The target was a DUF3846 domain-containing protein: MAEIIKTDGTRQPVQPANGTDFKLEEMQAIVGGDIELVFLNDTEIMVVNEEGKVHGLKHNPTATRIFKENHPSLSDYIVGDVLVCKEEQIK

The starting binder was this nanobody, numbered sequentially rather than by an antibody scheme: EVQLVESGGGVVQPGGSLRLSCAASGSISRILQMAWYRQAPGKQRELVALITRSGSSDSADSVKGRFTISRVNAKDTVYLQMNSLRPEDTALYYCYMRMISESEIRSYWGQGTLVTVSS

Backbone model:
């Protein structure tokens, strides 16, 4: 159960092209650049653009809320479109 | 070939401190994710602490306030500072990293470093 979470708040279901795991190119296309992997919890990962703030990408309120729900003590925020997926879907 | 080399484990009395380190060696491209896990005898491996590229970090509730993960800027080294150690912290501690190698993501685990907290 994987989703693209866009900066406008839409959540688009997505599956890896090979059926099992997302490849680097797929994740780069989703976030629009180089990626960083951020644990949400024991089973889920958020894939974000590692230079999104430097490149001035839009704040992602929905992704930021999900991030803070899993890490309430952190003051960070998420920008750009992101991918949320299970840890096992990233090889 | 990439290898993760952990160090800093050992035997310590309750209330003591240890600092674990993990260095990645070999043909390293770009590190995407870094964390420490631990596994006590008869228990499942659990996430202990994580750190993001921006330096934001978090730790499991069981060690919050006592363990701190950190990284050295621009280095492939991550640390786990362990303070106020308790017998229940006894476990094999593993460094975990995901990296890009030749346009592919690969996961690496260290061999583990044993921490024993004995009264």
């Amino acid at each position: 159960m994987a989703e693209i979470i866009k900066t406008d708040g839409t959540r688009q279901p997505v599956q890896p092209a090979n059926g099992t795991d997302f490849k680097l190119e797929e994740m780069q296309a989703i976030v629009g650049g180089d990626i960083e992997l951020v644990f949400l919890n024991d089973t889920e990962i958020m894939v974000v653009n590692e230079e999104g703030k430097v490149h001035g990408l839009k704040h992602n309120p929905t992704a930021t809320r999900i991030f803070k729900e899993n890490h309430p003590s952190l003051s960070d925020y998420i920008v750009g479109d992101v991918l949320v997926c299970k840890e096992e879907q990233i090889k | 070939e990439v290898q993760l080399v952990e160090s800093g484990g050992g035997v310590v009395q309750p209330g003591g401190s240890l600092r674990l380190s993990c260095a990645a060696s070999g043909s390293i491209s770009r590190i995407l994710q870094m964390a420490w896990y631990r596994q006590a005898p008869g228990k499942q491996r659990e996430l202990v602490a994580l750190i993001t590229r921006s330096g934001s970090s978090d730790s499991a509730d069981s060690v919050k306030g006592r363990f701190t993960i950190s990284r050295v800027n621009a280095k492939d080294t991550v640390y786990l500072q362990m303070n106020s150690l308790r017998p229940e912290d006894t476990a094999l501690y593993y460094c975990y990293m995901r990296m890009i190698s030749e346009s592919e993501i690969r996961s690496y685990w260290g061999q583990g470093t044993l921490v024993t907290v004995s009264s």

Every structure and outcome here was predicted by computer, and none was confirmed by experiment.

Round 1 tried S107D, which made the binder's predicted binding worse. The serine, in the CDR3 loop, had only grazed the target's K91. An aspartate might seem a natural partner for that lysine, but the variant could not be placed reliably, and so faint a contact does not explain why. The starting design remained the baseline.

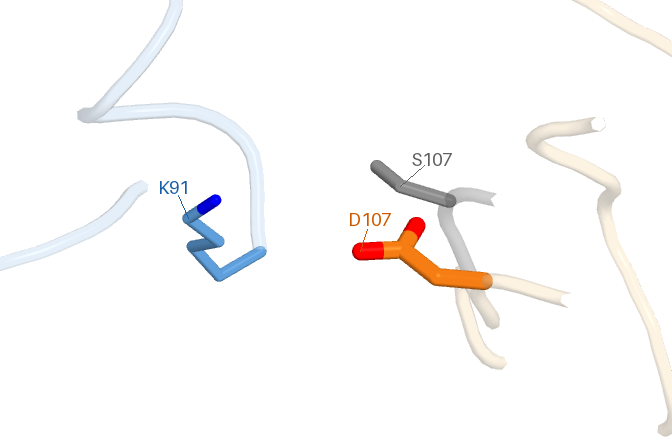
S107D beside the target's K91, with the old side chain in gray, the new one in orange and the target in blue. Only one of the repeated predictions is pictured each time, with dashes for its possible hydrogen bonds; a bond that most other predictions lack is treated as absent in the text.

Relative to the baseline, S56R+S103G left the predicted interaction about as strong. In CDR2, S56 had hydrogen-bonded to the target's D76. Arginine formed salt bridges with the target's E36 and D76 and reached F67 and the Y77 backbone, but sat near the positive K53. In CDR3, position 103 still just brushed the target's L24. Lost backbone hydrogen bonds from the binder's L32 and R53 may have offset the gains, and neither swap was kept.

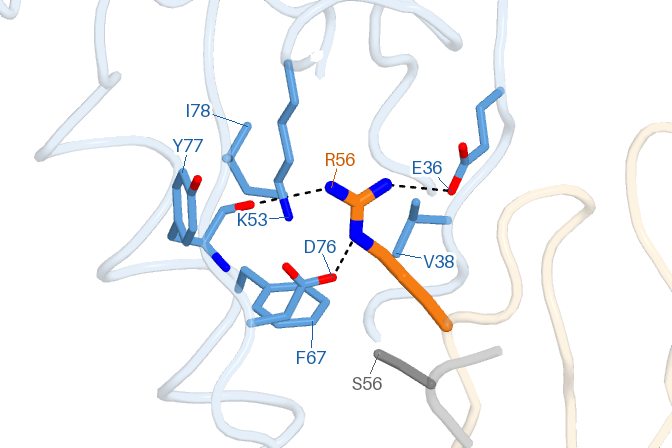
S56R among the target's E36, K53, F67, D76 and Y77.

Round 3 evaluated Q33E, and this binder was predicted to bind more weakly than the baseline. The CDR1 glutamine had rested against the target's L37 and F39, while the glutamate variant had no dependable fit. A charge was probably costly beside those hydrophobic side chains.

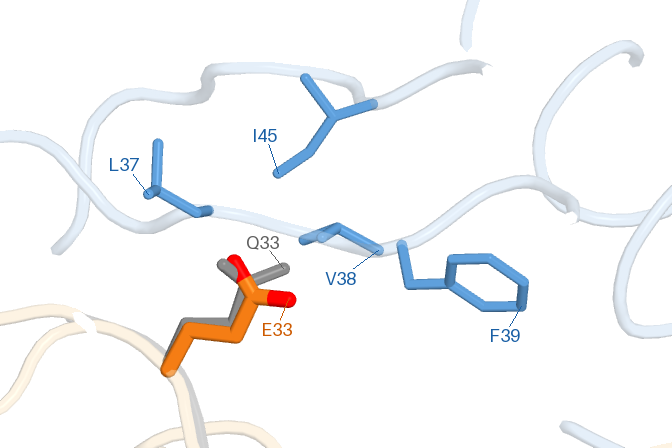
Q33E near the target's L37, V38, F39 and I45.

Judged against the baseline, the R53S+S54R variant's modelled hold was firmer. In CDR2, position 53 gave up its salt bridge to the target's E50. Position 54, previously scarcely involved, now bridged to the target's E36 and D76, lay against V38 and hydrogen-bonded to the Y77 backbone, despite K53 nearby. The binder shifted, bringing its T52 onto the target's L37. Moving the positive charge along the loop plausibly suited this acidic patch, and the two swaps entered the baseline together.

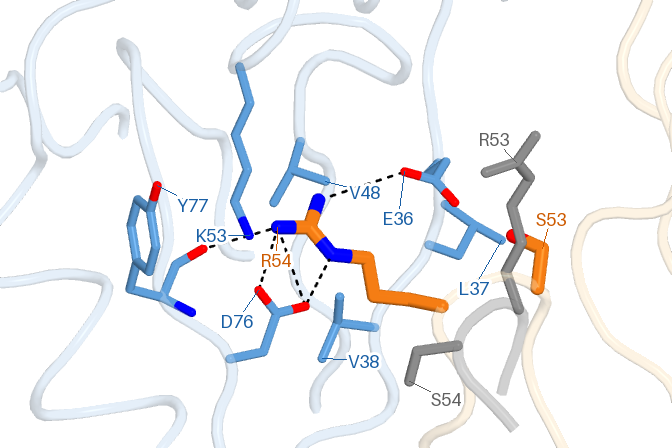
R53S+S54R near the target's E36, V38, D76 and Y77, with the old binder overlaid on the new pose.

In round 5, I105M made for a worse binder in the prediction. The CDR3 isoleucine had nestled against the target's L24, M27 and I90. Methionine kept M27 and I90 and reached K91 but let go of L24, suggesting that a compact, branched side chain fitted better than a long, flexible one.

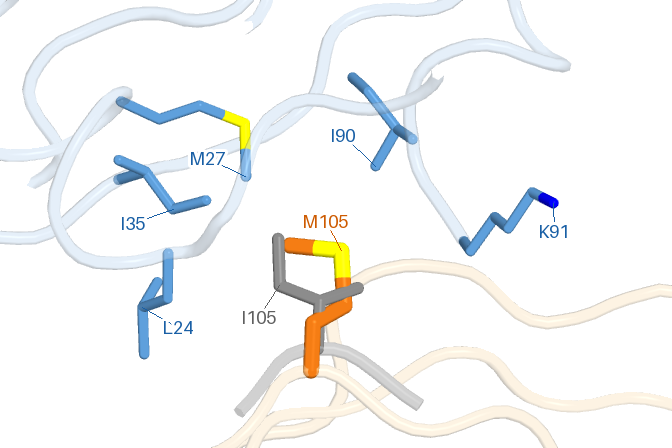
I105M among the target's L24, M27, I90 and K91.

With D58T+I105D in place, the binder was expected to bind far more loosely. D58 in CDR2 had leaned on the target's F39, and I105 on the hydrophobic patch around the target's L24. No convincing complex emerged. Putting a charge into that patch is the likelier cause, though the swaps were not separated.

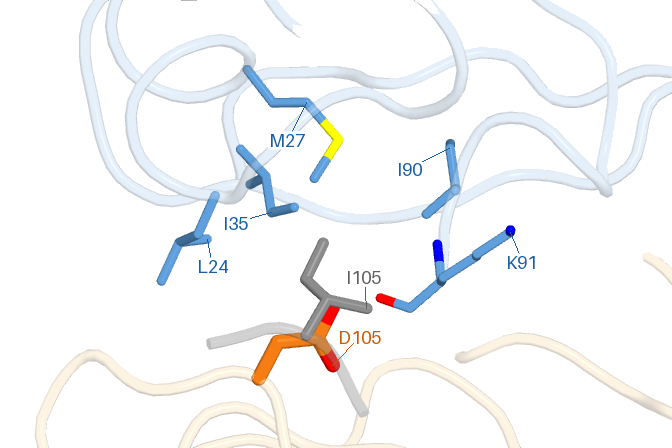
I105D beside the target's L24, M27 and I90.

Round 7 brought I100F+R106S, which made predicted binding far worse. Within CDR3, I100 had touched the target's L24, while R106 only skimmed the target's K91. The variant's placement became uncertain. The ring may have been too bulky, or losing a positive charge may have hurt against this acidic target.

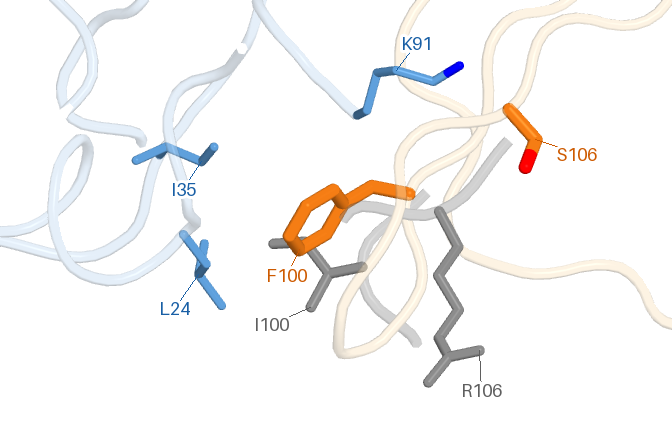
I100F+R106S near the target's L24, I35 and K91.

Relative to the baseline, D58F made the computed interaction stronger. Position 58 traded contact with the target's F39 for contact with D42, while the binder's Q33 picked up F39 and its I105 reached the target's K91. A ring against an aspartate is no obvious gain, so the benefit may have come from the surrounding packing or from shedding a negative charge. F58 joined the baseline.

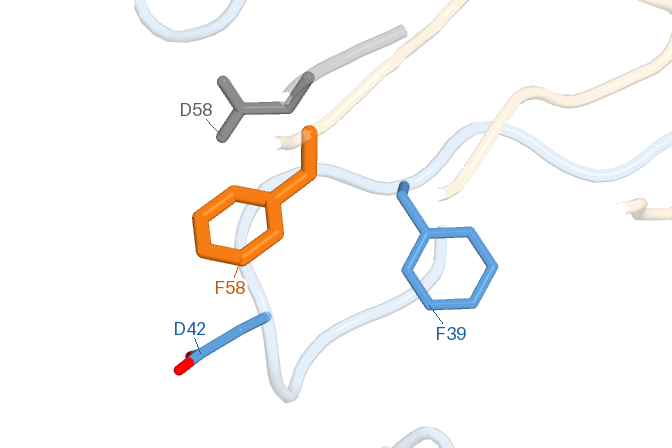
D58F beside the target's F39 and D42.

Round 9 evaluated Q33L+F58E, predicted to bind far more weakly than the baseline. Q33 had lain against the target's F39 and F58 against its D42, and the variant found no reliable position. Glutamate may have been repelled by D42, although the leucine could share the blame.

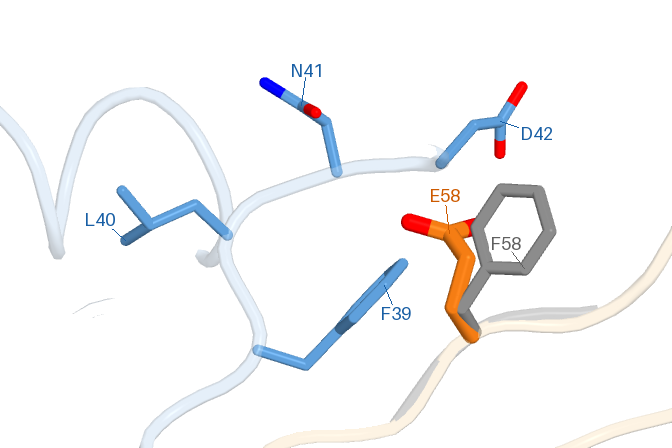
F58E near the target's F39, L40, N41 and D42.

Judged against the baseline, the I28V+S56R variant's predicted hold was far firmer. Position 28 in CDR1 made no lasting contact before or after. S56 had touched the target's V38, H71 and F39 backbone. Arginine kept V38, formed salt bridges with the target's E36 and D76 and hydrogen-bonded to the Y77 backbone, again close to K53.

The binder also shifted. Its R54 now paired with the target's E51, its R30 regained a salt bridge to E50, and its F58 settled among the target's F39, F67, H71 and L74. S56R had brought no gain in round 2, so it may have needed the remodelled CDR2, though its companion swap also differed. Both swaps were carried forward.

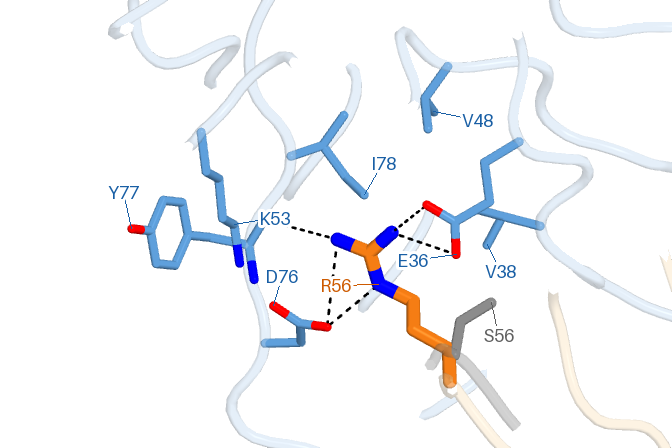
S56R among the target's E36, V38, K53, D76 and Y77, with the old binder overlaid on the new pose.

In round 11, I105Q made for a far worse predicted binder. Isoleucine had sat against the target's L24 and I90, and with glutamine no trustworthy arrangement appeared. Even an uncharged polar group seemed ill suited to this greasy patch.

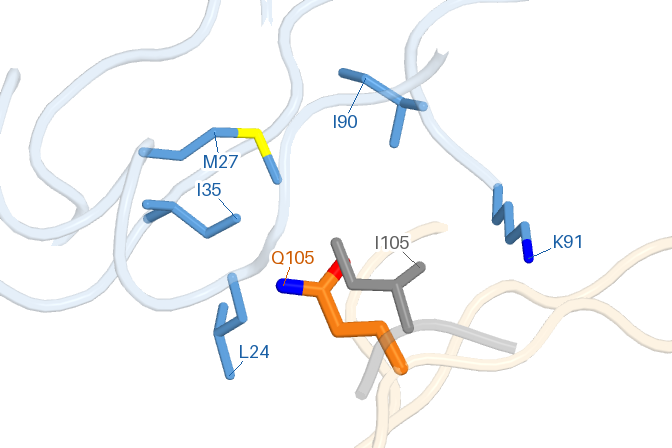
I105Q near the target's L24, M27 and I90, with the variant overlaid on the earlier design's pose.

Once S53Y+R54K was introduced, the binder was modelled as binding far more loosely. S53 had hydrogen-bonded to the target's E50, while R54 lay along the target's E36 and E50 and bridged to E51. The variant could not be positioned with confidence. Tyrosine may have crowded the loop, or lysine may have lacked arginine's reach and hydrogen-bonding range.

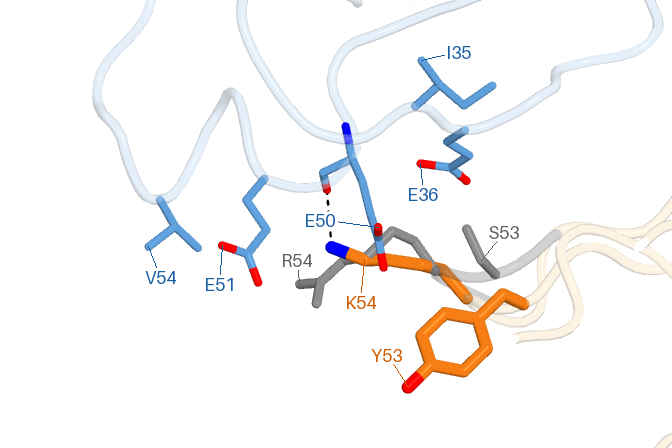
S53Y+R54K beside the target's E36, E50 and E51.

Round 13 tried Q33F+T52L, which made computed binding far worse. Q33 had hydrogen-bonded to the target's L37 backbone, and T52 to the target's E36. Neither bulkier replacement can make such bonds through its side chain, which may be why no clear binding mode emerged.

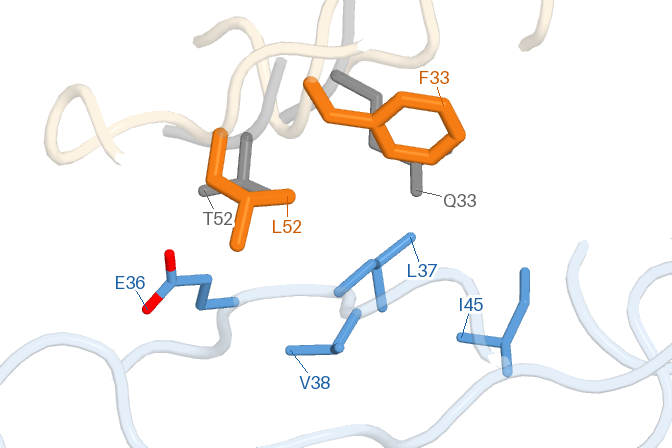
Q33F+T52L near the target's E36, L37, V38 and I45.

Relative to the baseline, R54K+R56L made the predicted interaction far weaker. Lysine still touched the target's E36 but lacked the bridge to E51, and leucine met the target's H71 instead of bridging E36 and D76. The binder shifted, its R30 trading the target's E50 for E36. Losing the CDR2 salt bridges probably drove the decline.

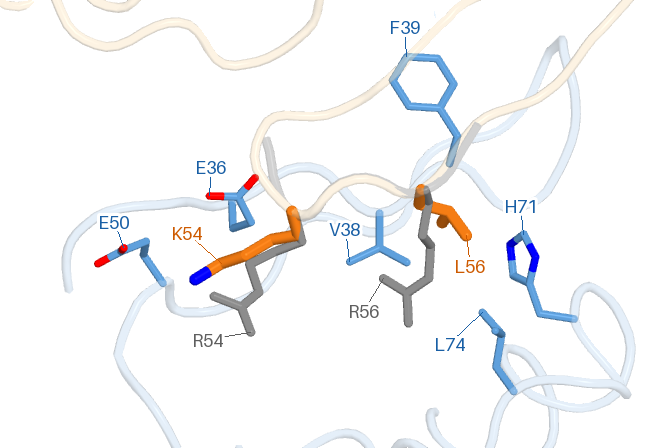
R54K+R56L near the target's E36, E50 and H71, with the old binder overlaid on the new pose.

Round 15 evaluated R56H+I105R, expected to bind far more weakly than the baseline. Histidine, shorter and mostly neutral, hydrogen-bonded to the target's E36 but made no salt bridges. R105 left the target's L24 and I90 without finding a stable partner, and the binder sat in a different orientation. Either loss could have been responsible.

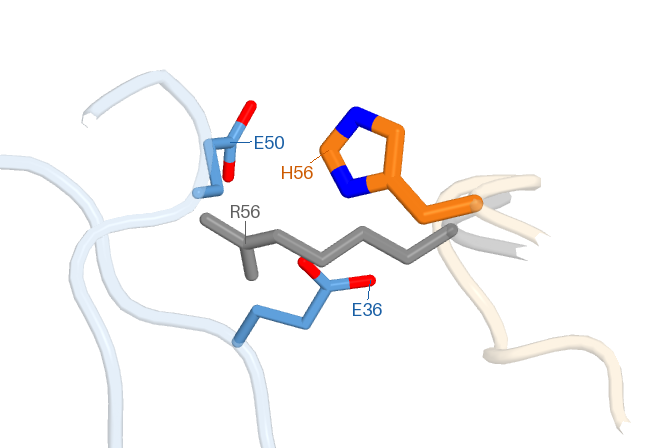
R56H near the target's E36 and E50, with the old binder overlaid on the new pose.

Judged against the baseline, the T52S+Y96I variant's modelled hold was looser. Serine preserved threonine's contacts with the target's E36, and position 96 in CDR3 lost only a glancing touch on the target's E87. Those local changes explain little. The cost may have been indirect, since the binder's Q33 parted from the target's L37 and its R54 lost the bridge to E51.

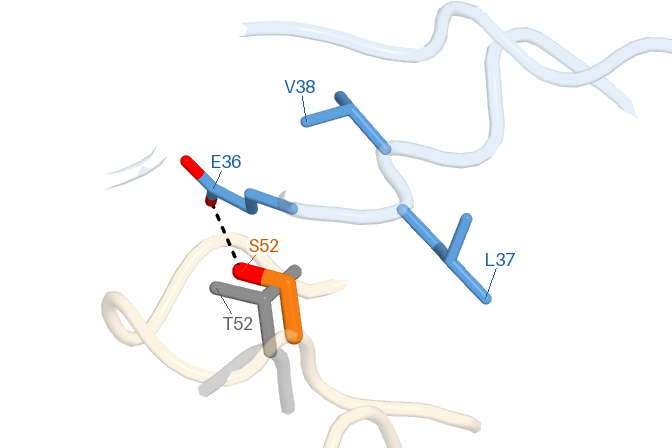
T52S beside the target's E36, L37 and V38.

In round 17, Q33E+R98H made for a far worse binder by prediction. R98 in CDR3 had formed a salt bridge with the target's E87 and hydrogen bonds to the backbone of E87, I90 and K91. Histidine abandoned these for the target's L37 and F39. E33 lay against that same pair, without glutamine's backbone hydrogen bond. Q33E had already hurt alone, so both swaps probably contributed.

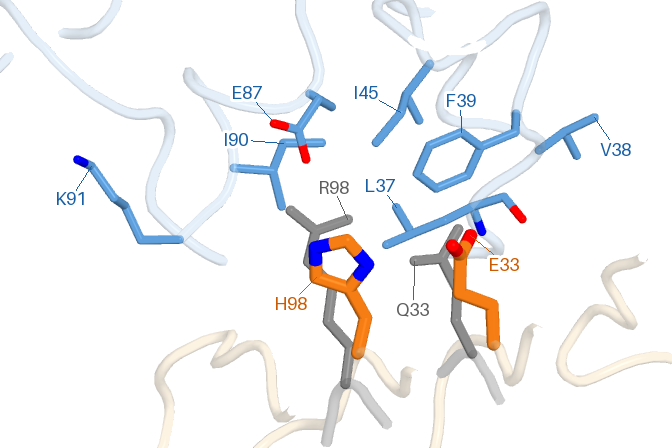
Q33E+R98H among the target's L37, F39, E87, I90 and K91.

With F58E+S103D in place, the binder was predicted to bind far more loosely. F58 had fitted among the target's F39, F67, H71 and L74, whereas glutamate kept only H71, adding a hydrogen bond to it. Position 103 still hardly met the target's L24, and the binder's Q33 lost the target's L37. Lost aromatic packing is the likeliest explanation, though the added negative charge may also have mattered.

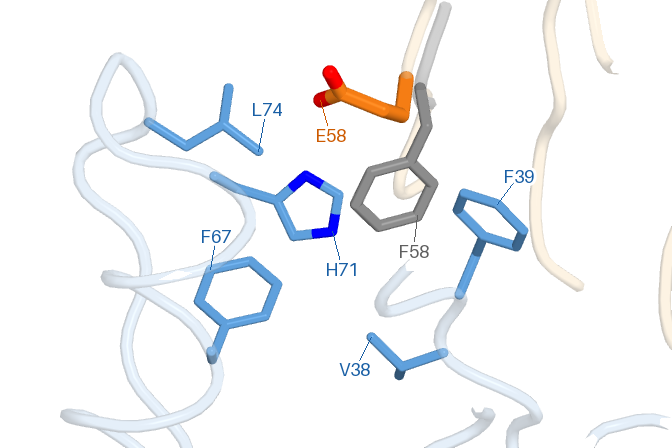
F58E near the target's F39, F67, H71 and L74.

The best design came from round 10, carried I28V+R53S+S54R+S56R+D58F, and was predicted to bind far better than the start: EVQLVESGGGVVQPGGSLRLSCAASGSVSRILQMAWYRQAPGKQRELVALITSRGRSFSADSVKGRFTISRVNAKDTVYLQMNSLRPEDTALYYCYMRMISESEIRSYWGQGTLVTVSS

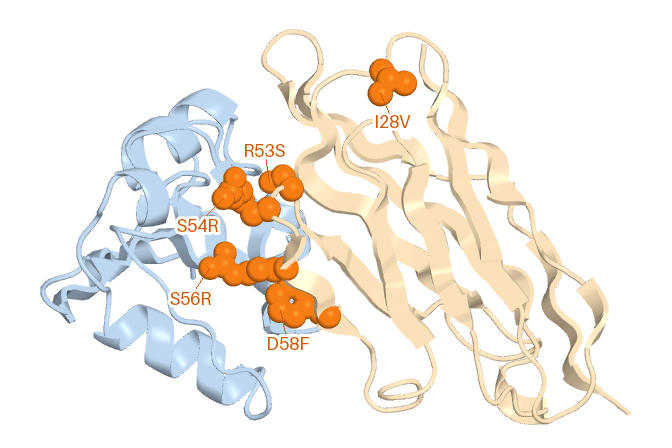
The whole final complex, with the target in pale blue, the binder in pale orange and the side chains that differ from the start as orange spheres.

Against this target, the predictions favored positive charge aimed at its acidic residues. On the binder, that meant arginine at 56 for the target's E36 and D76, at 54 for E51, and at 98 for E87 and the nearby backbone. The binder's R30 paired with the target's D34 and E50, though it was never varied. Modest polar side chains, the binder's Q33, T52 and S53, supplied hydrogen bonds to the target's L37 backbone, E36 and E50 respectively.

The predictions also favored hydrophobic side chains at the target's greasy patches: phenylalanine at binder position 58 for F39, F67 and L74, and isoleucines at 100 and 105 around L24. They disfavored a polar or charged residue at 105, where even methionine fell short, as well as variants that replaced R54, R56 or R98 or added bulk at 33, 52, 53 or 100, although much of that evidence came from paired swaps. New negative charge was best avoided too, since every variant that introduced aspartate or glutamate was predicted to bind worse.